# Mutating a minibinder against a Citrus exonuclease domain

A lone phenylalanine sits among the arginines, valines and leucines that line one patch of our target, a 3'-5' exonuclease domain-containing protein from Citrus. Here we compare mutants of an 87-residue minibinder against that patch. All structures and effects on binding are computed, and none has been tested experimentally.

Target sequence: MGKYELDIQGNNMKVTVVDHAALIDDNVAALKALLKRQRVVGIDVKFNHRCTKKAEMLILCAGNRCLIIQLCHLGQIPESLKKFLADETICFVGIEMNGKVDGLGRCNLRCKTAVELGHFAARVLKKPHISSFGLAKLAREVGIHNSLASGFNGYAPSWSARAFSNEQIKFAVHEAFAYYVIGDRVLSSLDA

Starting binder: GLQKMLDEFKALSKKFLEVSGKKDDPIYKTLINEPIRIAREAFRKRGTGEGEKLEKTAKDLLKKNYKYIKEELEEAKKELADSGDNN

A model of the two together, with the target as the first chain:
Amino acid sequence: MGKYELDIQGNNMKVTVVDHAALIDDNVAALKALLKRQRVVGIDVKFNHRCTKKAEMLILCAGNRCLIIQLCHLGQIPESLKKFLADETICFVGIEMNGKVDGLGRCNLRCKTAVELGHFAARVLKKPHISSFGLAKLAREVGIHNSLASGFNGYAPSWSARAFSNEQIKFAVHEAFAYYVIGDRVLSSLDA
Amino acid sequence: GLQKMLDEFKALSKKFLEVSGKKDDPIYKTLINEPIRIAREAFRKRGTGEGEKLEKTAKDLLKKNYKYIKEELEEAKKELADSGDNN
Repeated sequence: MGKYELDIQGNNMKVTVVDHAALIDDNVAALKALLKRQRVVGIDVKFNHRCTKKAEMLILCAGNRCLIIQLCHLGQIPESLKKFLADETICFVGIEMNGKVDGLGRCNLRCKTAVELGHFAARVLKKPHISSFGLAKLAREVGIHNSLASGFNGYAPSWSARAFSNEQIKFAVHEAFAYYVIGDRVLSSLDA
Repeated sequence: GLQKMLDEFKALSKKFLEVSGKKDDPIYKTLINEPIRIAREAFRKRGTGEGEKLEKTAKDLLKKNYKYIKEELEEAKKELADSGDNN
């Protein structure tokens, strides 16, 4: 298990890397506690570089936390993680979600409320034309004009690695965090 | 109070899903299910400090999501009226 405190796109974030099934219950509960008034979670799945259908890492971002779960190191998937992803009161937003949901399904993880970020934004903001926008364009739609880049210049690590540098962790989570921030701002438009 | 708001929200949501046909859409699933979950928890914890906080949260979410679902219902009715000539 690794714990990191990082600046991600100007935000002080707590990132936890979980590589053992016994650590899942507490970390899922901590992430879930951040959802009391917001029901969107940024989600990403990283795949094995050589076996591209093998999901190795699940990334979940909400509030000031990112939870990295190394699926390849868990053995049996704890029930708390299965219940969290299957919770239909939570909207999981990301990009290229069909392949990621398929990858989770191969790990016996069902996520019934996974949504393409573009479709989520288009529906809630009532702007059908933005459904196909890439991440940077979607960010602009909700007033985010700064760079979403990780700043990382190295090669992507093996997602099954037992240790990561701070810059590798930032590279791993920066998109899922952006999914969360955009999704959260989209939902905030309903308050007006 | 809370029970009346919850009943009205459920009735609106049911009508929206019937008119729109979108009961399996994950966006509407989450927007409908979330306020109901919090309202039920508020009832279970009634008479506690946590229950009072949950009741306030539930009322805020029911009001917010009611407005959104009502707008979506009116949009769905318009789409049916505009497409009613298609055979």

Each mutant is built on and compared with the reference, meaning the best design so far. The first reference is the starting binder, which cannot be placed on the target with confidence.

## E34Q

With E34Q, in the binder's second helix, the modelled interface improves. The binder now takes a defined position, with Q34 resting against target R39 and hydrogen bonding to the backbone of R39 and T89. Glutamine resembles glutamate in shape, but it is neutral and can donate hydrogen bonds, which probably suits these loops. This mutant becomes the reference.

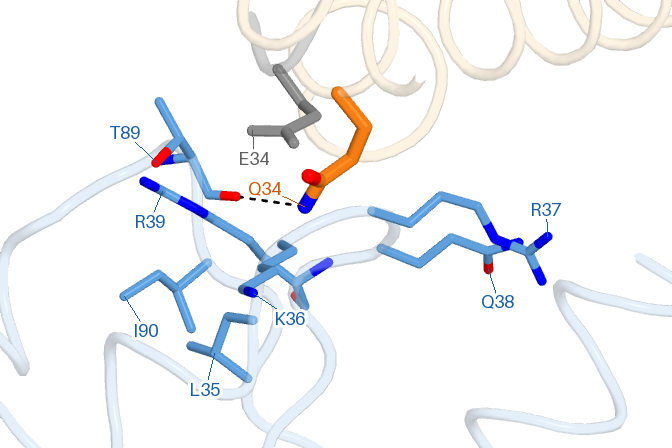
E34Q near target R39 and T89, with the old side chain in gray, the new one in orange and target residues in blue. These views use one predicted model apiece and draw its polar contacts as dashes; some don't hold up in repeat predictions, and the text doesn't count them.

## Y28H

Y28H, also in helix 2, scores about level with the reference. Tyrosine leans on target R123, whereas histidine hydrogen bonds to it, and binder E71 loses its salt bridge to target K126. The changes may roughly cancel, and Y28 stays.

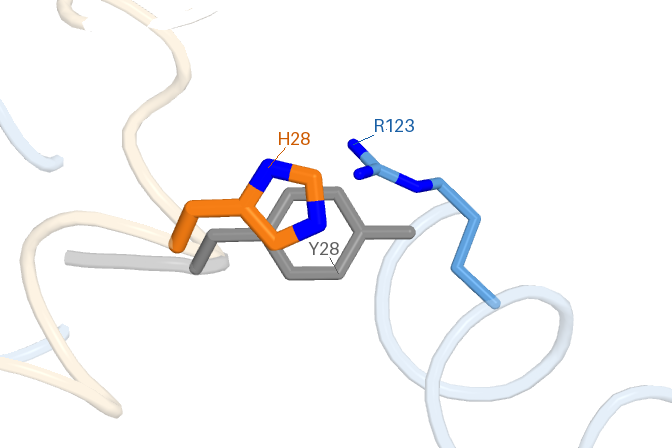
Y28H beside target R123.

## L31Y

The L31Y mutant is a far poorer predicted binder. The helix 2 leucine only grazes target L187 and L190, yet with tyrosine the binder has no reliable placement. Light contact need not mean spare room, and the larger, polar-tipped ring may not fit. L31 is kept.

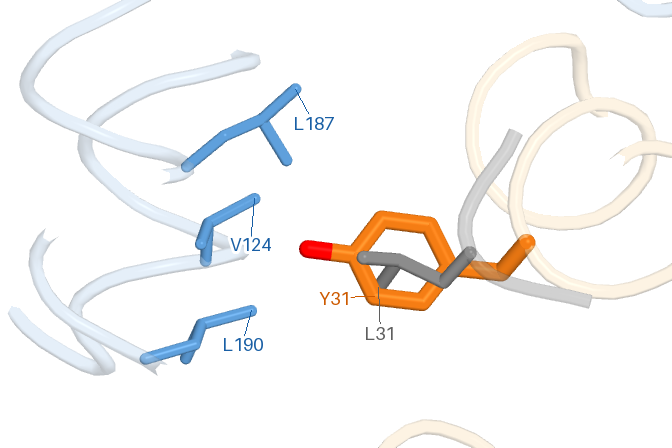
L31Y with target V124, L187 and L190.

## R37L

Making R37L in binder helix 2 leaves the prediction essentially unchanged. Leucine keeps the packing against target R39 and T89. It removes a positive charge near R39 but also gives up a hydrogen bond to the backbone of target K36, plausibly an even trade. The mutation is not carried forward.

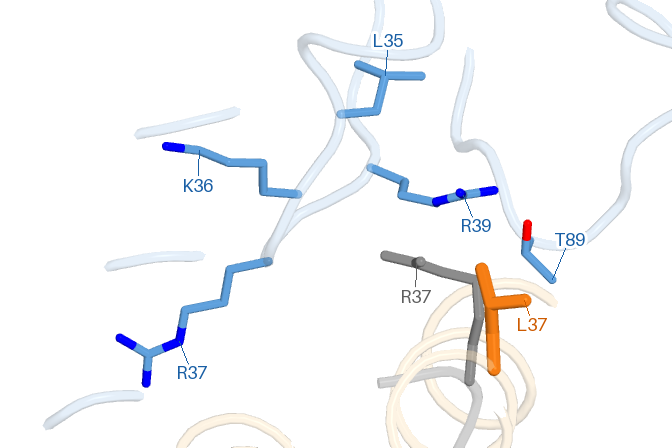
Binder R37L near target K36, R39 and T89.

## E71Q

E71Q, in helix 3, performs much like the reference in silico. The salt bridge to target K126 fades to a faint contact, while binder K64 loses its own bridge to target D191 and meets A192. These charge pairs seem to contribute little here, perhaps because water competes for them. The reference retains E71.

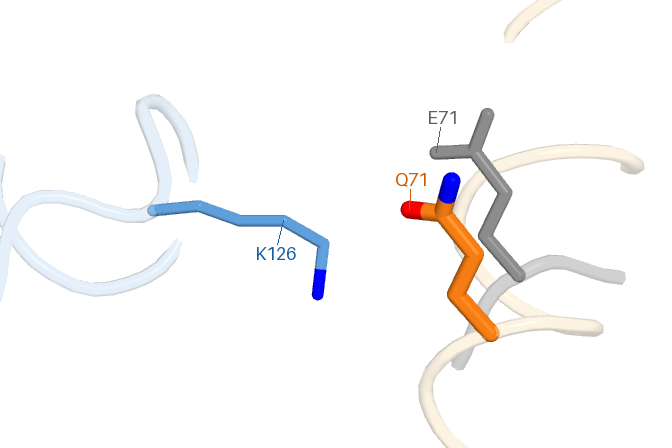
E71Q beside target K126.

## D25Y

The modelled interaction gets weaker with D25Y. Aspartate reaches from a binder loop to form a salt bridge with target R123, and with tyrosine the binder's position becomes uncertain. This charge pair may help locate the binder, though the ring's bulk could also be responsible. D25 remains.

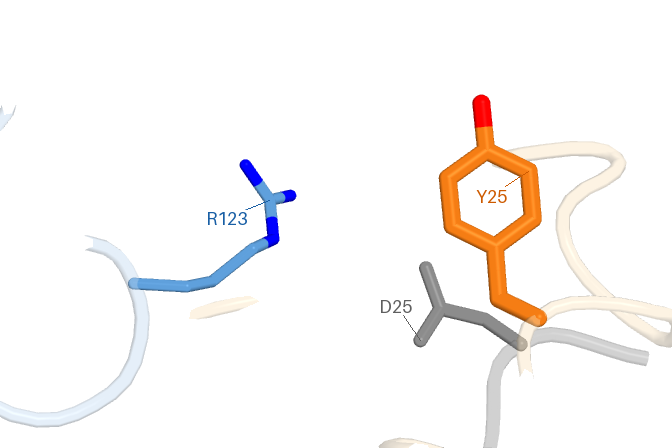
D25Y next to target R123.

## K64R

K64R, in helix 3, outperforms the reference by a wide margin in silico. Lysine already lies against target L190 and D191 and forms a salt bridge with the latter. Arginine keeps all this, adds packing against target L187, and hydrogen bonds to target Q38 and the L187 backbone.

Its broad guanidinium group can serve several partners at once, which apparently outweighs the nearby positive charge of target R37. K64R joins E34Q in the reference.

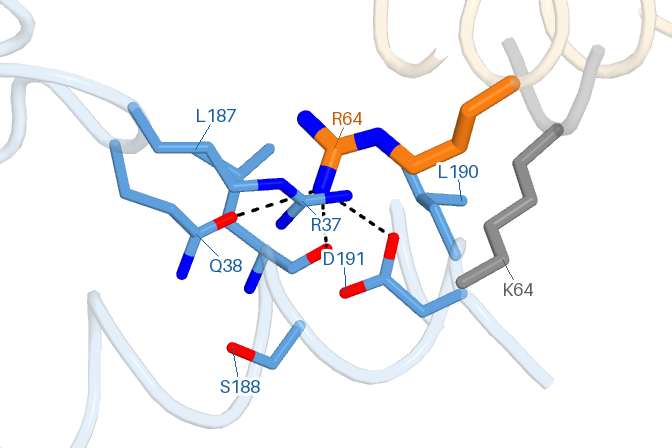
K64R among target R37, Q38, L187, L190 and D191.

## Q34R

Q34R scores below the new reference. The hydrogen bonds to the backbone of target R39 and T89 disappear, and the binder shifts. Arginine instead forms a salt bridge with target D184, touches L187 and hydrogen bonds to S188. These new partners do not seem to make up for the old arrangement, so Q34 stays.

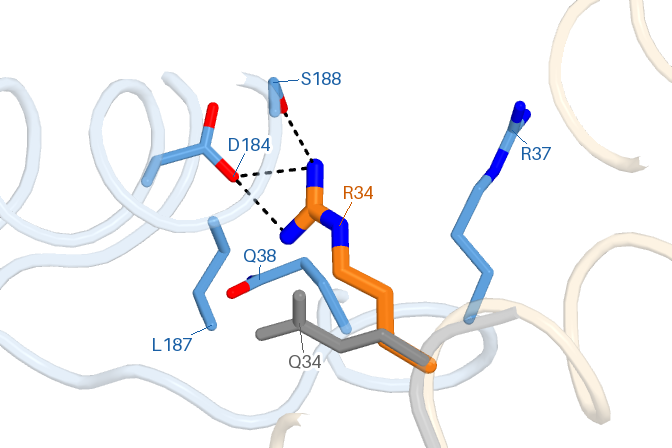
Q34R with target D184, L187 and S188, the old binder overlaid on the new pose.

## I27Y

With I27Y, the modelled interface deteriorates sharply. The helix 2 isoleucine nestles against target V115, R123 and the site's phenylalanine, F120, while the tyrosine mutant yields no trustworthy complex. This spot probably prefers a compact hydrophobic side chain, and the mutation is dropped.

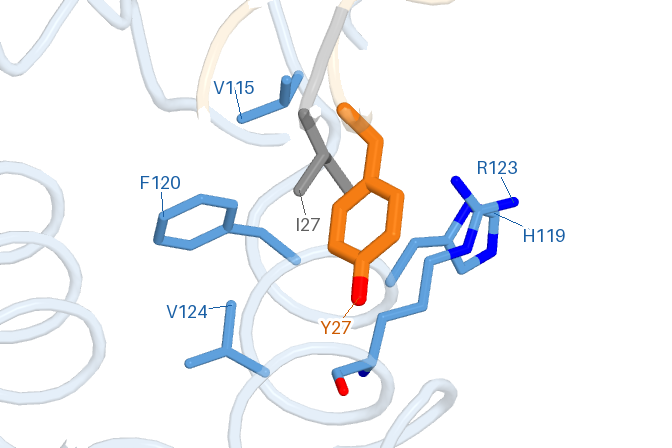
I27Y facing target V115, F120 and R123.

## I27W

I27W underperforms badly in silico. Tryptophan still meets target F120 and R123, but leaves V115 for V124, L187 and L190. Meanwhile, binder Y68 loses its contacts with target V124 and the R123 backbone. Both aromatic replacements fare poorly, suggesting that size and shape matter more than added hydrophobic surface. I27 is retained.

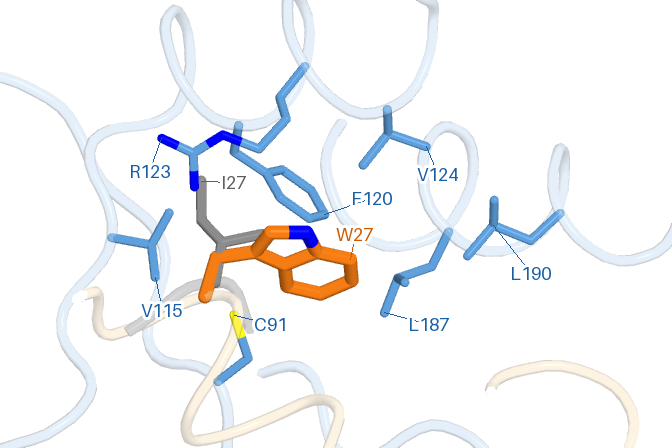
I27W amid target V115, F120, R123, V124, L187 and L190.

## R64N

R64N makes a much poorer predicted binder. Asparagine still touches target L190 and D191 and hydrogen bonds to the L190 backbone. However, the D191 salt bridge and the hydrogen bonds to target Q38 and L187 are gone. A short, neutral amide likely lacks both the reach and the charge for this position, so R64 stays.

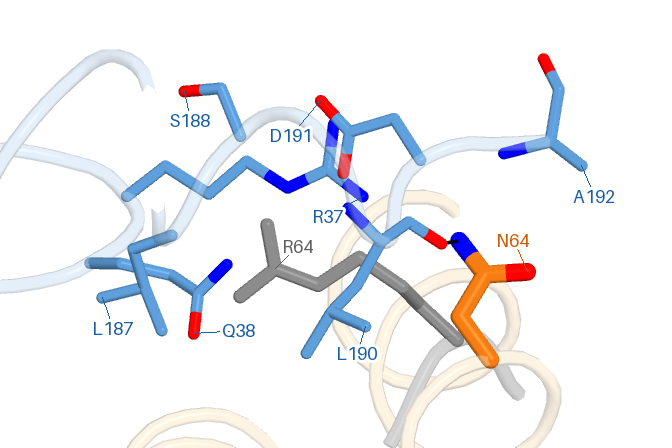
R64N near target Q38, L187, L190 and D191.

## Q34L

The Q34L mutation weakens the modelled interaction. Leucine settles against target T89 and I90 as the binder shifts, but its side chain cannot make glutamine's hydrogen bonds to the target backbone. Hydrophobic packing appears to be an inadequate substitute, and the reference is unchanged.

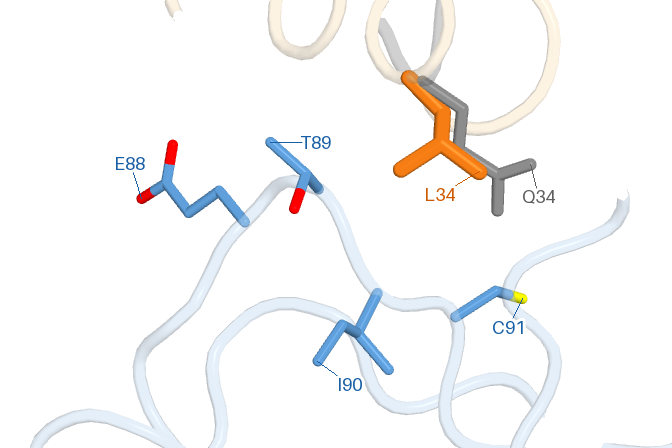
Q34L with target T89 and I90, the old binder overlaid on the new pose.

## R37W

Binder mutation R37W scores above the reference. In the current complex, arginine touches target T89 and sits near the like charges of K32 and R39. Tryptophan removes that charge and lies against both R39 and T89. Elsewhere, binder P26, I27 and Y68 gain contacts with target A114, H119 and K126, respectively, while binder T30 and Q34 lose some packing.

Leucine also removes the charge, without benefit, so the broad ring may be what helps, although that comparison predates K64R. R37W is carried forward.

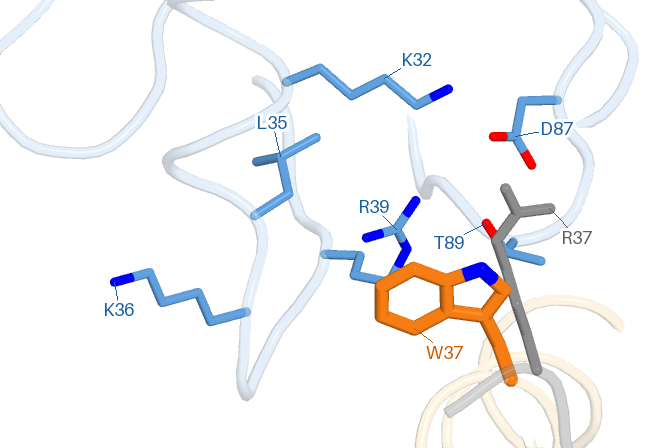
Binder R37W beside target K32, R39 and T89.

## Q34E

Q34E restores the starting residue, and the modelled interface deteriorates greatly. Glutamate keeps its packing and backbone hydrogen bond with target R39 but loses the bond to the T89 backbone. A likely reason is that glutamine can donate a hydrogen bond to a backbone carbonyl, which a charged carboxylate cannot do. Q34 is kept.

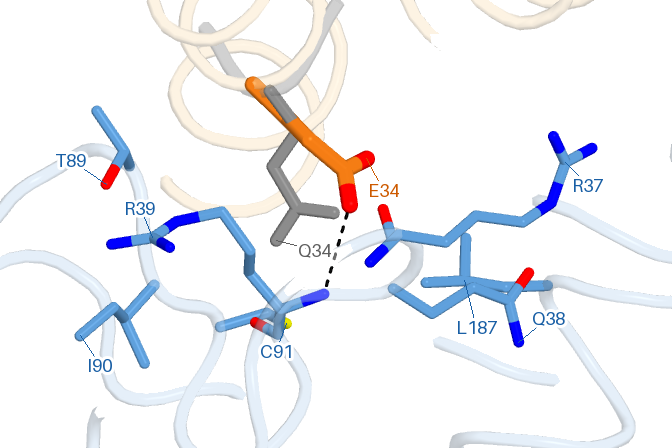
Q34E near target R39 and T89.

## Y68F

Y68F, in helix 3, makes no appreciable difference to predicted binding. Phenylalanine preserves the packing against target V124, K126 and L190 but loses the hydrogen bond to the R123 backbone. The ring seems to matter more than its hydroxyl. Y68 stays.

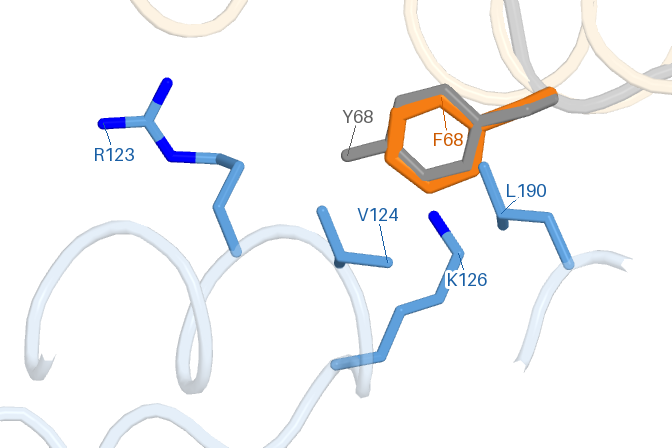
Y68F with target R123, V124, K126 and L190.

## The resulting design

The best design combines E34Q, R37W and K64R. It is a far better predicted binder than the start, with a confidently modelled interface.

Final binder: GLQKMLDEFKALSKKFLEVSGKKDDPIYKTLINQPIWIAREAFRKRGTGEGEKLEKTAKDLLKRNYKYIKEELEEAKKELADSGDNN

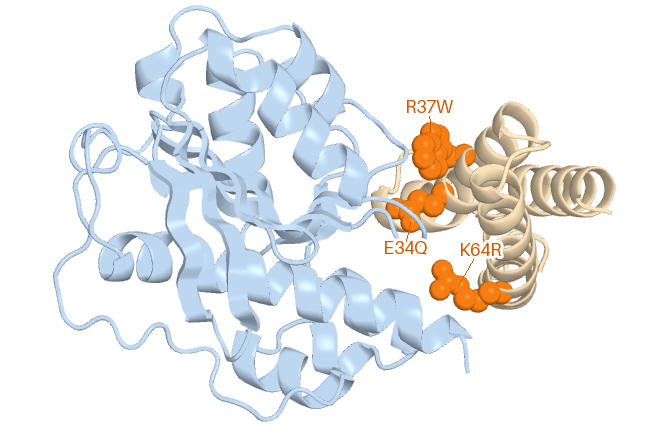
The final complex, with the target in pale blue, the binder in pale orange and the side chains changed by E34Q, R37W and K64R as orange spheres.

## What this target wants

The predictions favor glutamine at binder position 34, where it hydrogen bonds to the backbone of target R39 and T89. At 64 they favor arginine, which spans target Q38, L187 and D191, and at 37 a tryptophan lying against target R39 and T89. They also favor keeping aliphatic side chains at binder 27 and 31, facing target F120 and L187 respectively, and aspartate at 25 opposite target R123.

Binder positions 28, 68 and 71 tolerate the conservative changes tried. For predicted binding, the things to avoid are bulky aromatics at 25, 27 or 31, a short neutral side chain at 64, and a charged or purely hydrophobic one at 34.